# Substitutions in a nanobody designed against a Treponema PD-(D/E)XK nuclease domain-containing protein

The target was a PD-(D/E)XK nuclease domain-containing protein from Treponema.

Target sequence (possibly a single domain): ETSSFGRADCVLLNGNNVFIFEFKRDKSADEALQQIDEAKYAEQYKSSGKRIVKIGASFSTKERNLAEWKIVEE

Starting nanobody, numbered sequentially along the chain: QVQLQESGGGLVQAGGSLRLSCAAAGRTSDIIIVGWFRQAPGKEREFVGTMFVLIGITYYADSVKGRFIISRDNAKNTVYLQMNSLKPEDTAVYYCAASLLGSRYTSKFDYWGQGTQVTVSS

Predicted starting complex, target first:
């Protein structure tokens, strides 16, 4: 999976679901989700009838910890 | 809705090991993230680690990194916390928590277990 900004960190097809994960460093969960949308990572799956679930997450390099995440079902 | 139950706690000597289990029941296919937390008496609840259960990516607090390992058994809907090289300061009630599909809150766990006591003696 490739786009002008790179590719999604992980796409998992599991039964009737497509899970799209995007991880950022020192950003926000919303920024990660926005990248999924802007890069159209889900586009090829929209006609499949599968449930599309987006997960955006951000790691803090200062705290060395998962700082933020958000789960969005389409 | 999901029910979480921790088990495996007990008394262990410093330097020893213990494995906690977080068994999930109910709509377990909706679980996306499992977290482990702990709380010692009189202290704030402390983050221990998390796992994105579908892809196995884990994150740990600095205080346990290298000593604790989160793993999963999808067939049993169970997430484990392997605790090695235990220290007296690891003494606490340990909780597992889950964040699900449909959560309306950013970075919050929807369901929590009842907790299991871990006591590490000198």
């Amino acid at each position: 999976e490739t786009s002008s900004f790179g590719r999604a960190d992980c796409v998992l097809l599991n039964g009737n679901n497509v899970f799209i994960f995007e991880f950022k460093r020192d950003k926000s969960a919303d920024e990660a989700l926005q990248q999924i949308d802007e890069a159209k990572y889900a586009e090829q799956y929209k006609s499949s009838g599968k449930r599309i679930v987006k997960i955006g997450a951000s790691f803090s390099t200062k705290e060395r910890n998962l700082a933020e995440w958000k789960i969005v079902e389409e | 809705q999901v029910q979480l139950q921790e088990s495996g706690g007990g008394l262990v000597q410093a330097g020893g090991s213990l494995r906690l289990s977080c068994a999930a029941a109910g709509r377990t296919s909706d679980i996306i993230i499992v977290g482990w937390f702990r709380q010692a008496p009189g202290k704030e609840r402390e983050f221990v680690g998390t796992m994105f259960v579908l892809i196995g990516i884990t994150y740990y607090a600095d205080s346990v990194k290298g000593r604790f390992i989160i793993s999963r058994d999808n067939a049993k809907n169970t997430v484990y916390l392997q605790m090695n090289s235990l220290k007296p300061e690891d003494t606490a009630v340990y909780y597992c928590a889950a964040s699900l599909l449909g959560s309306r809150y950013t970075s919050k766990f929807d369901y929590w277990g009842q907790g299991t006591q871990v006591t590490v003696s000198s």

All structures and all gains or losses in binding were computed predictions, and none was checked by experiment.

## CDR2 and the target's hydrophobic strands

The first design combined T50->V in CDR2 with F109->N in CDR3. T50 had only grazed target L66, whereas F109 had rested against target W69. Predicted binding was reduced, and the starting nanobody remained the incumbent. No reliable complex was obtained. Removing an aromatic partner of W69 was a plausible cause, although the substitutions were not tested separately.

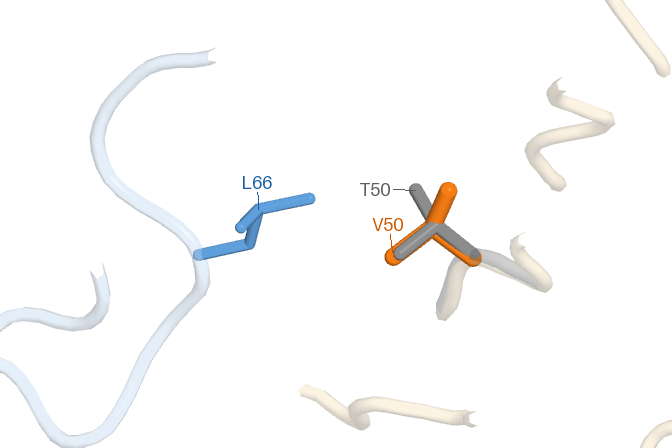
T50->V near target L66, overlaid on the earlier pose, with the old side chain gray, the new one orange and the target residue blue. Throughout, dashed lines are the polar contacts of just the one model drawn; the text counts only contacts that most of the models share.

L54->A shortened a CDR2 side chain that had touched target L12 and F19. The design was a poorer predicted binder and could not be placed on the target with confidence. Alanine was probably too small to cover these hydrophobic residues.

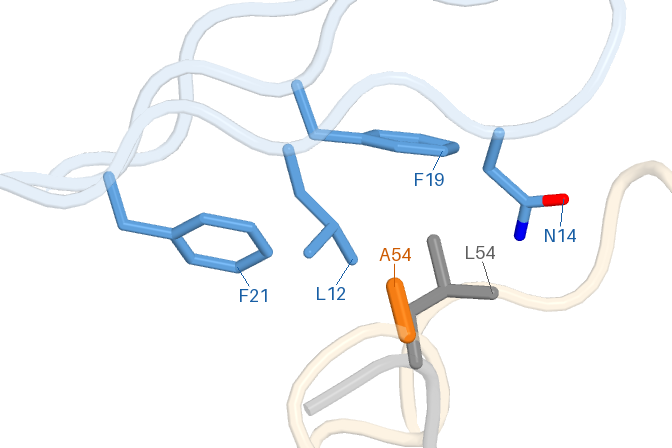
L54->A with target L12, N14, F19 and F21.

I57->R put a long, charged side chain where isoleucine had contacted target F23. It was predicted to be beneficial, and the design became the incumbent. R57 still lay against F23, and binder L101 gained a contact with target E73. Arginine may have covered the ring while leaving its charge in solvent, but the contacts did not clearly explain the gain.

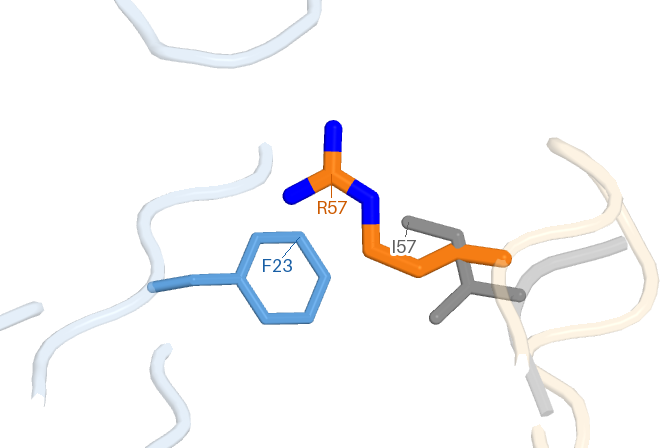
I57->R beside target F23.

L100->D and S107->M were made together in CDR3. L100 had brushed target I71, while S107 had touched target E68 and W69 and hydrogen-bonded to the W69 backbone, partly through its own backbone. The design came out behind in the prediction. D100 remained marginal, M107 kept only E68, and binder L101 and T106 lost target E73 and E68, respectively. Disrupted pairing with the target strand was a likely reason, and either substitution could have contributed.

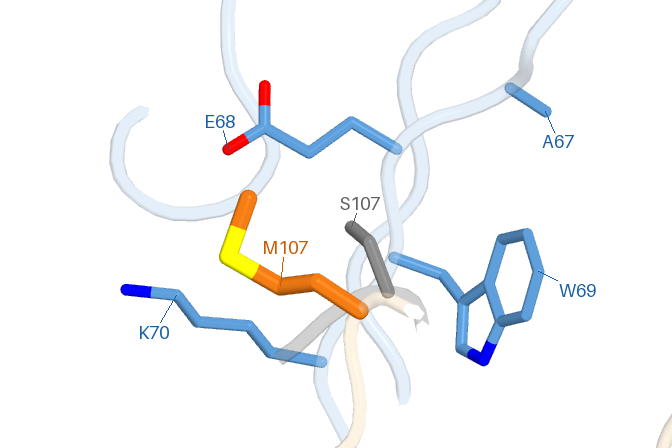
S107->M alongside target A67, E68, W69 and K70.

The next design paired I33->K in CDR1 with F52->Y in CDR2. I33 had contacted target W69, and F52 had sat among target F21, F23, I55, A57 and L66. Predicted binding was greatly reduced, and no dependable pose emerged. Both substitutions brought polar groups to a hydrophobic surface, where shedding their water would probably have been costly.

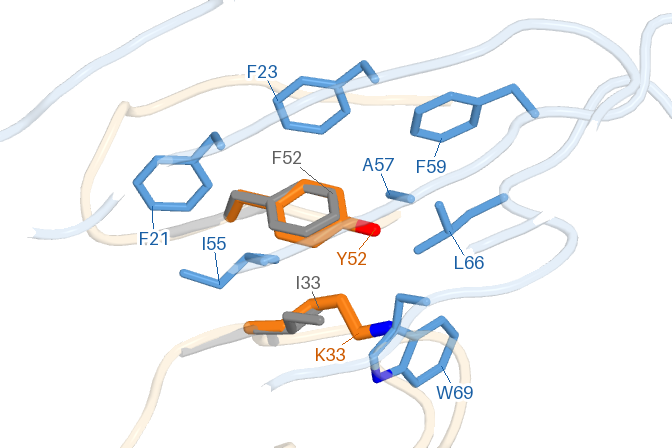
F52->Y and I33->K, overlaid on the earlier pose, with target F21, F23, I55, A57, F59, L66 and W69.

R57->S placed a small polar residue where arginine had leaned on target F23. This was predicted to be strongly deleterious, and the binding geometry was left uncertain. Since both isoleucine and arginine had reached F23, serine presumably lacked the necessary length and nonpolar surface.

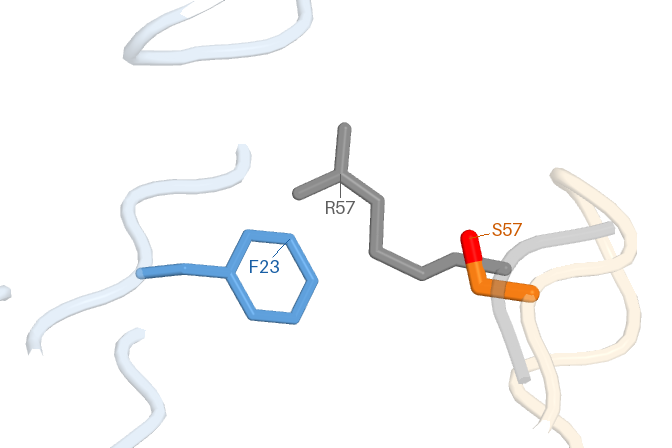
R57->S next to target F23.

## Around target W69 and the neighboring aromatic patch

I33->Y was combined with S99->I in CDR3. Both original residues had touched target W69, and S99 had also formed a hydrogen bond to it. The design was a much poorer predicted binder, with no convincing placement on the target. Enlarging two side chains beside the same tryptophan may have crowded it, but their individual effects were unresolved.

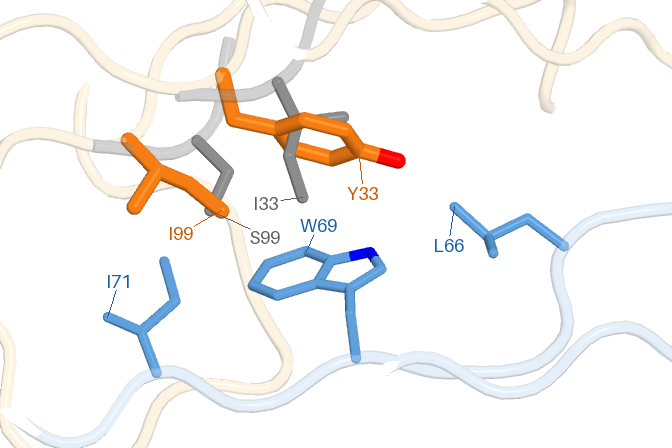
I33->Y and S99->I around target L66, W69 and I71.

I33->L was introduced with Y105->S in CDR3. I33 had lain against target W69, and Y105 had made no persistent contact. Predicted binding was improved, and both substitutions were carried forward. L33 reached target L66 as well as W69, binder I32 gained target F19, and binder S107 lost target E68. Leucine's different branching may have fitted this hydrophobic surface better, although a contribution from S105 could not be excluded.

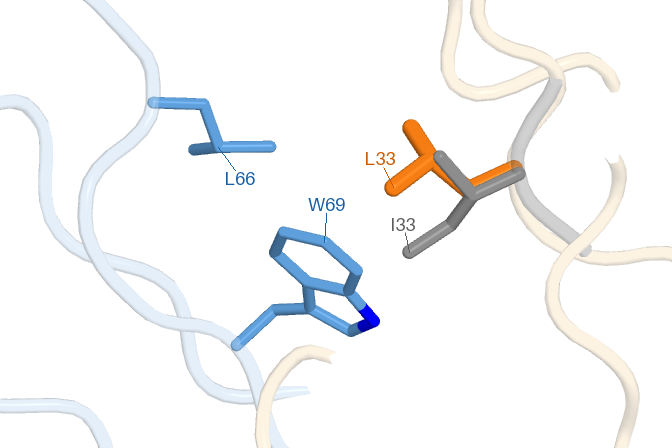
I33->L with target L66 and W69.

F52->M and K108->Q were tested jointly. F52 had occupied the patch formed by target F21, F23, I55, A57 and L66, whereas K108 in CDR3 had only skimmed target W69. The design came out far behind in the prediction and yielded no trustworthy pose. Given its extensive contacts, F52 seemed the likelier source of the loss, since flexible methionine cannot reproduce a flat, rigid ring.

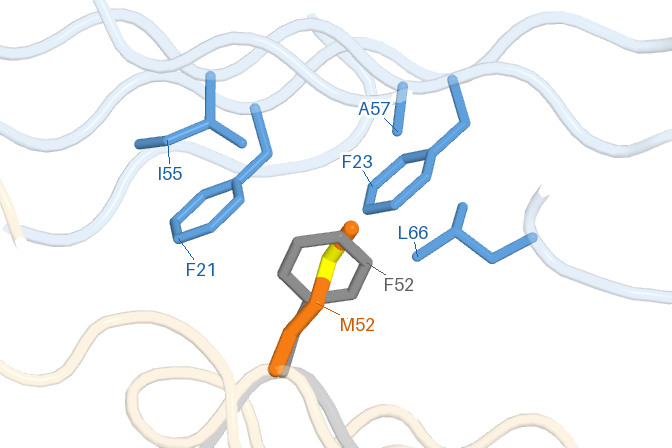
F52->M among target F21, F23, I55, A57 and L66.

I55->W and Y59->L both altered CDR2. Binder I55 had contacted target C10, F21 and F23, and binder Y59 had contacted target F59 and L66. Predicted binding was sharply reduced, and the complex could not be modelled reliably. Tryptophan may have been too large for its site, leucine may have covered less than tyrosine, or both.

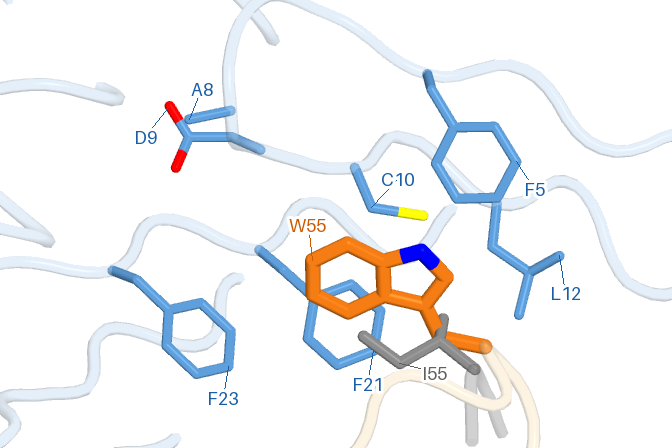
I55->W with nearby target residues, including C10, L12, F21 and F23.

## The surface around target F19, I71 and E73

D30->G in CDR1 accompanied L101->W in CDR3. D30 had lacked a stable target contact, while L101 had touched target V53 and E73. The pair was predicted to be deleterious. G30 likewise made no lasting contact, and W101 lay against target F19, R51 and V53 but not E73. These contacts did not settle the cause, and added loop flexibility from glycine may also have mattered.

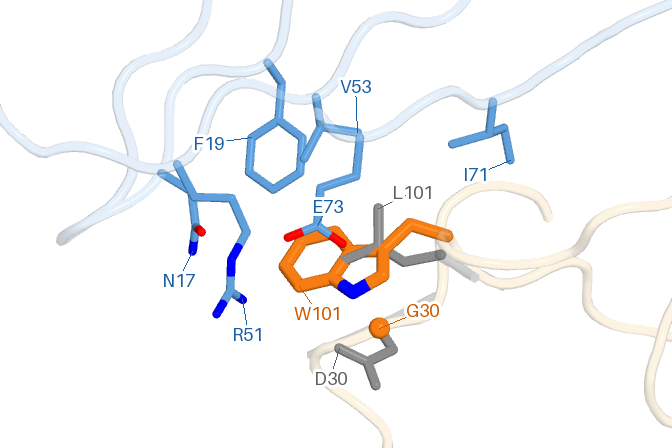
L101->W and D30->G with target N17, F19, R51, V53, I71 and E73.

G102->S added a side chain at a CDR3 position that had made glancing contact with target E73. The design was a poorer predicted binder. S102 found no steady partner, and neighboring L101 lost E73. Glycine may have allowed a loop conformation less accessible to serine.

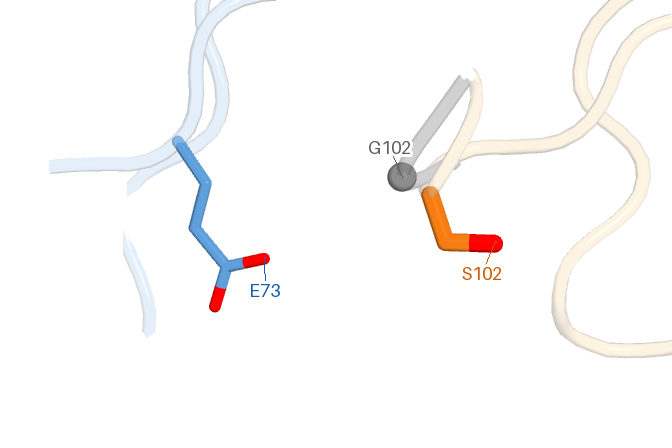
G102->S near target E73.

L54->F introduced a ring where the incumbent's leucine had touched target L12, F19 and F21. It came out behind in the prediction. F54 kept L12 and F19 but exchanged F21 for target N14, and binder L33 lost target L66. Together with the alanine result, this suggested a site suited to a medium-sized hydrophobic residue.

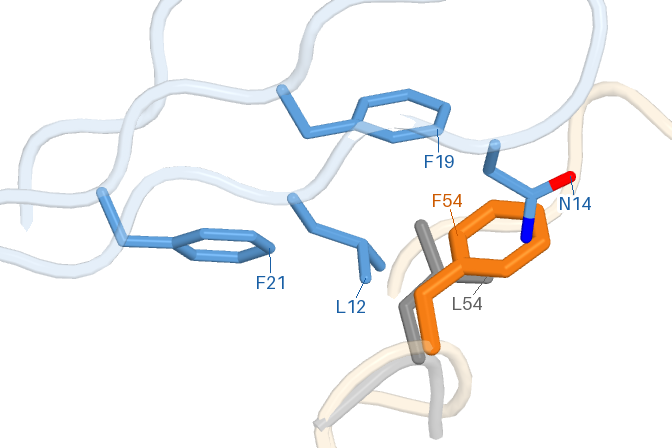
L54->F beside target L12, N14, F19 and F21.

I32->F enlarged a CDR1 residue that had contacted target F19 and I71. Predicted binding was greatly reduced. F32 retained I71 but touched target W69 instead of F19. In CDR3, S99 lost its hydrogen bond to W69, and L101 moved from target V53 and E73 to F19. The ring appeared to fit poorly and to displace the adjacent loop.

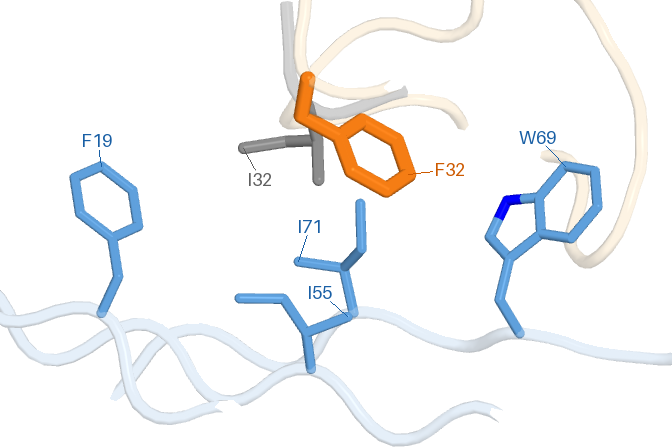
I32->F with target F19, I55, W69 and I71.

S99->P replaced the CDR3 serine that had hydrogen-bonded to target W69. The design came out ahead in the prediction and became the incumbent. P99 rested against W69 without that bond. Binder D30 gained a salt bridge to target R51, and binder I32 gained target F21 and I55, while binder L33, F47 and L54 lost target L66, N65 and L12, respectively. Proline may have stiffened the base of CDR3 and let CDR1 settle closer to the target.

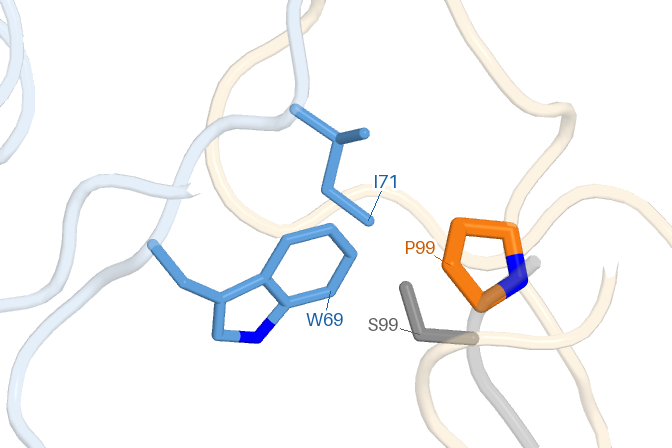
S99->P beside target W69 and I71.

## The CDR2 and CDR3 flanks of the interface

I55->V removed one carbon from a binder side chain that had touched target C10, L12, F21 and F23. The substitution was predicted to be deleterious. V55 reached only C10 and F21, while binder I32 lost F21 and binder Y59 lost F23. Valine apparently underfilled the site and loosened the surrounding packing.

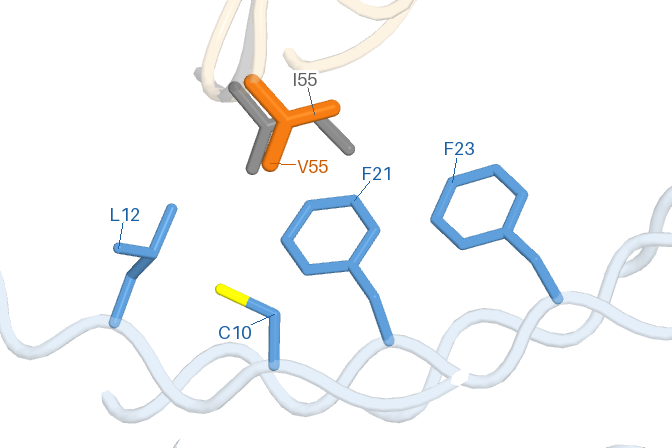
I55->V among target C10, L12, F21 and F23.

R57->F was paired with P99->D. R57 had lain against target F23, and P99 against target W69. The design was a far poorer predicted binder. F57 touched target F23 and F59, D99 hydrogen-bonded to W69, and contacts formed elsewhere with target N65 and L66. However, binder D30 lost its salt bridge, and binder I32 lost target F21 and I55. This reversal of the gains seen with proline pointed to position 99, without clearing F57.

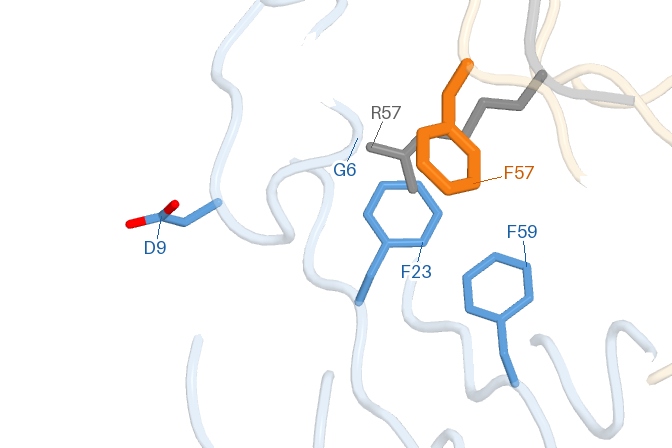
R57->F with target G6, D9, F23 and F59.

L54->M placed an unbranched hydrophobic residue where leucine had contacted target F19 and F21. Predicted binding was essentially unchanged, and the incumbent was retained. M54 kept both contacts and added target L12, which binder I55 lost. Coverage of L12 thus seemed to pass between neighbors with little net effect.

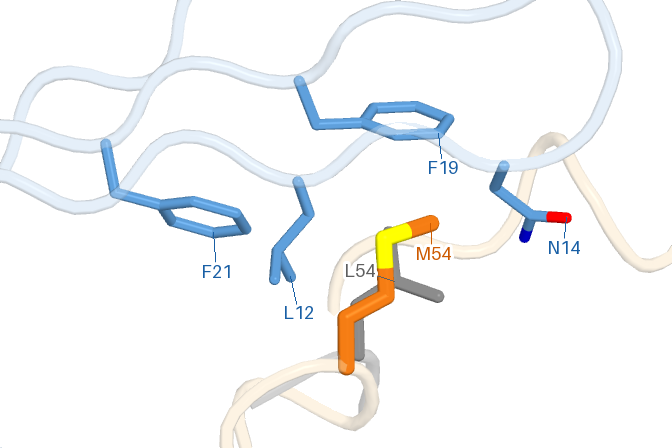
L54->M near target L12, N14, F19 and F21.

L101->R and S105->R added positive charge to CDR3. L101 had contacted target I71, and S105 had lightly touched target W69 and K70. The pair was predicted to be about neutral and was not kept. R105 remained peripheral. R101 touched target V53, hydrogen-bonded to target N17 and formed a salt bridge with target E73, while binder S103 and R104 gained backbone hydrogen bonds to I71. These gains may have been offset because R101 lay near the like charge of target R51, binder D30 lost its bridge to R51, and binder I55 lost target L12.

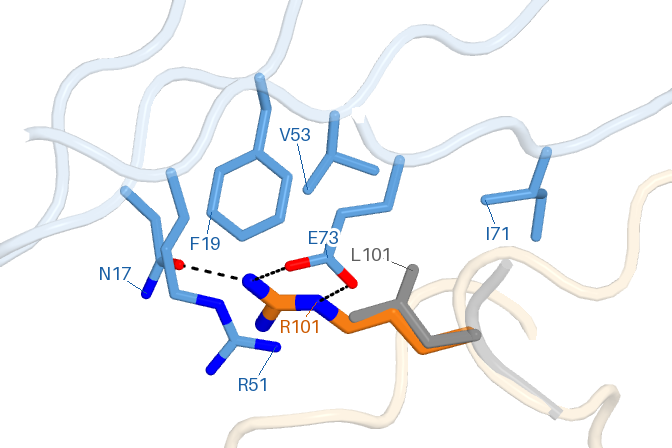
L101->R with target N17, F19, R51, V53, I71 and E73.

## The interface as a whole

The best design carried I33->L, I57->R, S99->P and Y105->S. It was a far better predicted binder than the starting nanobody, and its interface was modelled with moderate confidence.

Final sequence: QVQLQESGGGLVQAGGSLRLSCAAAGRTSDIILVGWFRQAPGKEREFVGTMFVLIGRTYYADSVKGRFIISRDNAKNTVYLQMNSLKPEDTAVYYCAAPLLGSRSTSKFDYWGQGTQVTVSS

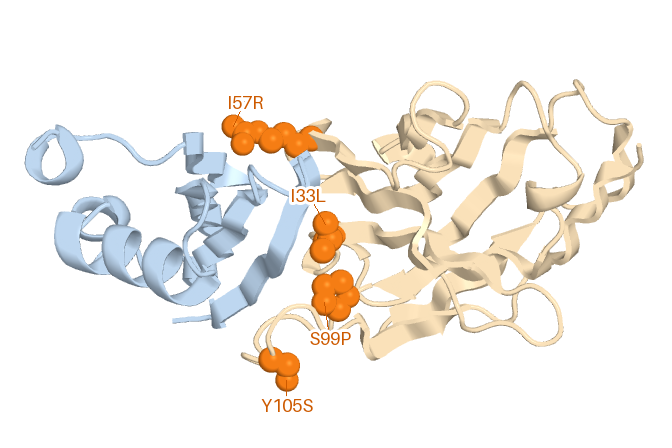
The final complex, with the target pale blue, the binder pale orange and the side chains that differ from the start as orange spheres.

The predictions favored closely fitted hydrophobic coverage of the target's strands. In CDR2, this meant aromatic F52 and Y59 against target F23 and L66, although each was replaced only alongside another substitution. Binder position 55 favored isoleucine over valine against target C10, L12, F21 and F23. Position 54 accepted leucine or methionine against target F19 and F21, and position 57 favored a side chain long enough to reach F23, with arginine ahead of isoleucine and serine.

Around target W69 and I71, the favored binder had aliphatic I32 and L33, proline at 99, glycine at 102 and aromatic F109, with S107 hydrogen-bonded to the W69 backbone. Binder D30 supplied a salt bridge to target R51, though its value was not tested alone.

The predictions argued against shortening binder positions 54, 55 or 57 and against placing phenylalanine at 32 or 54. Paired substitutions also cautioned against adding polar groups to the hydrophobic center, crowding target W69 or disturbing the backbone pairing beside it. Extra polar contacts at the edge brought no predicted benefit when they displaced existing ones and put a positive charge near target R51.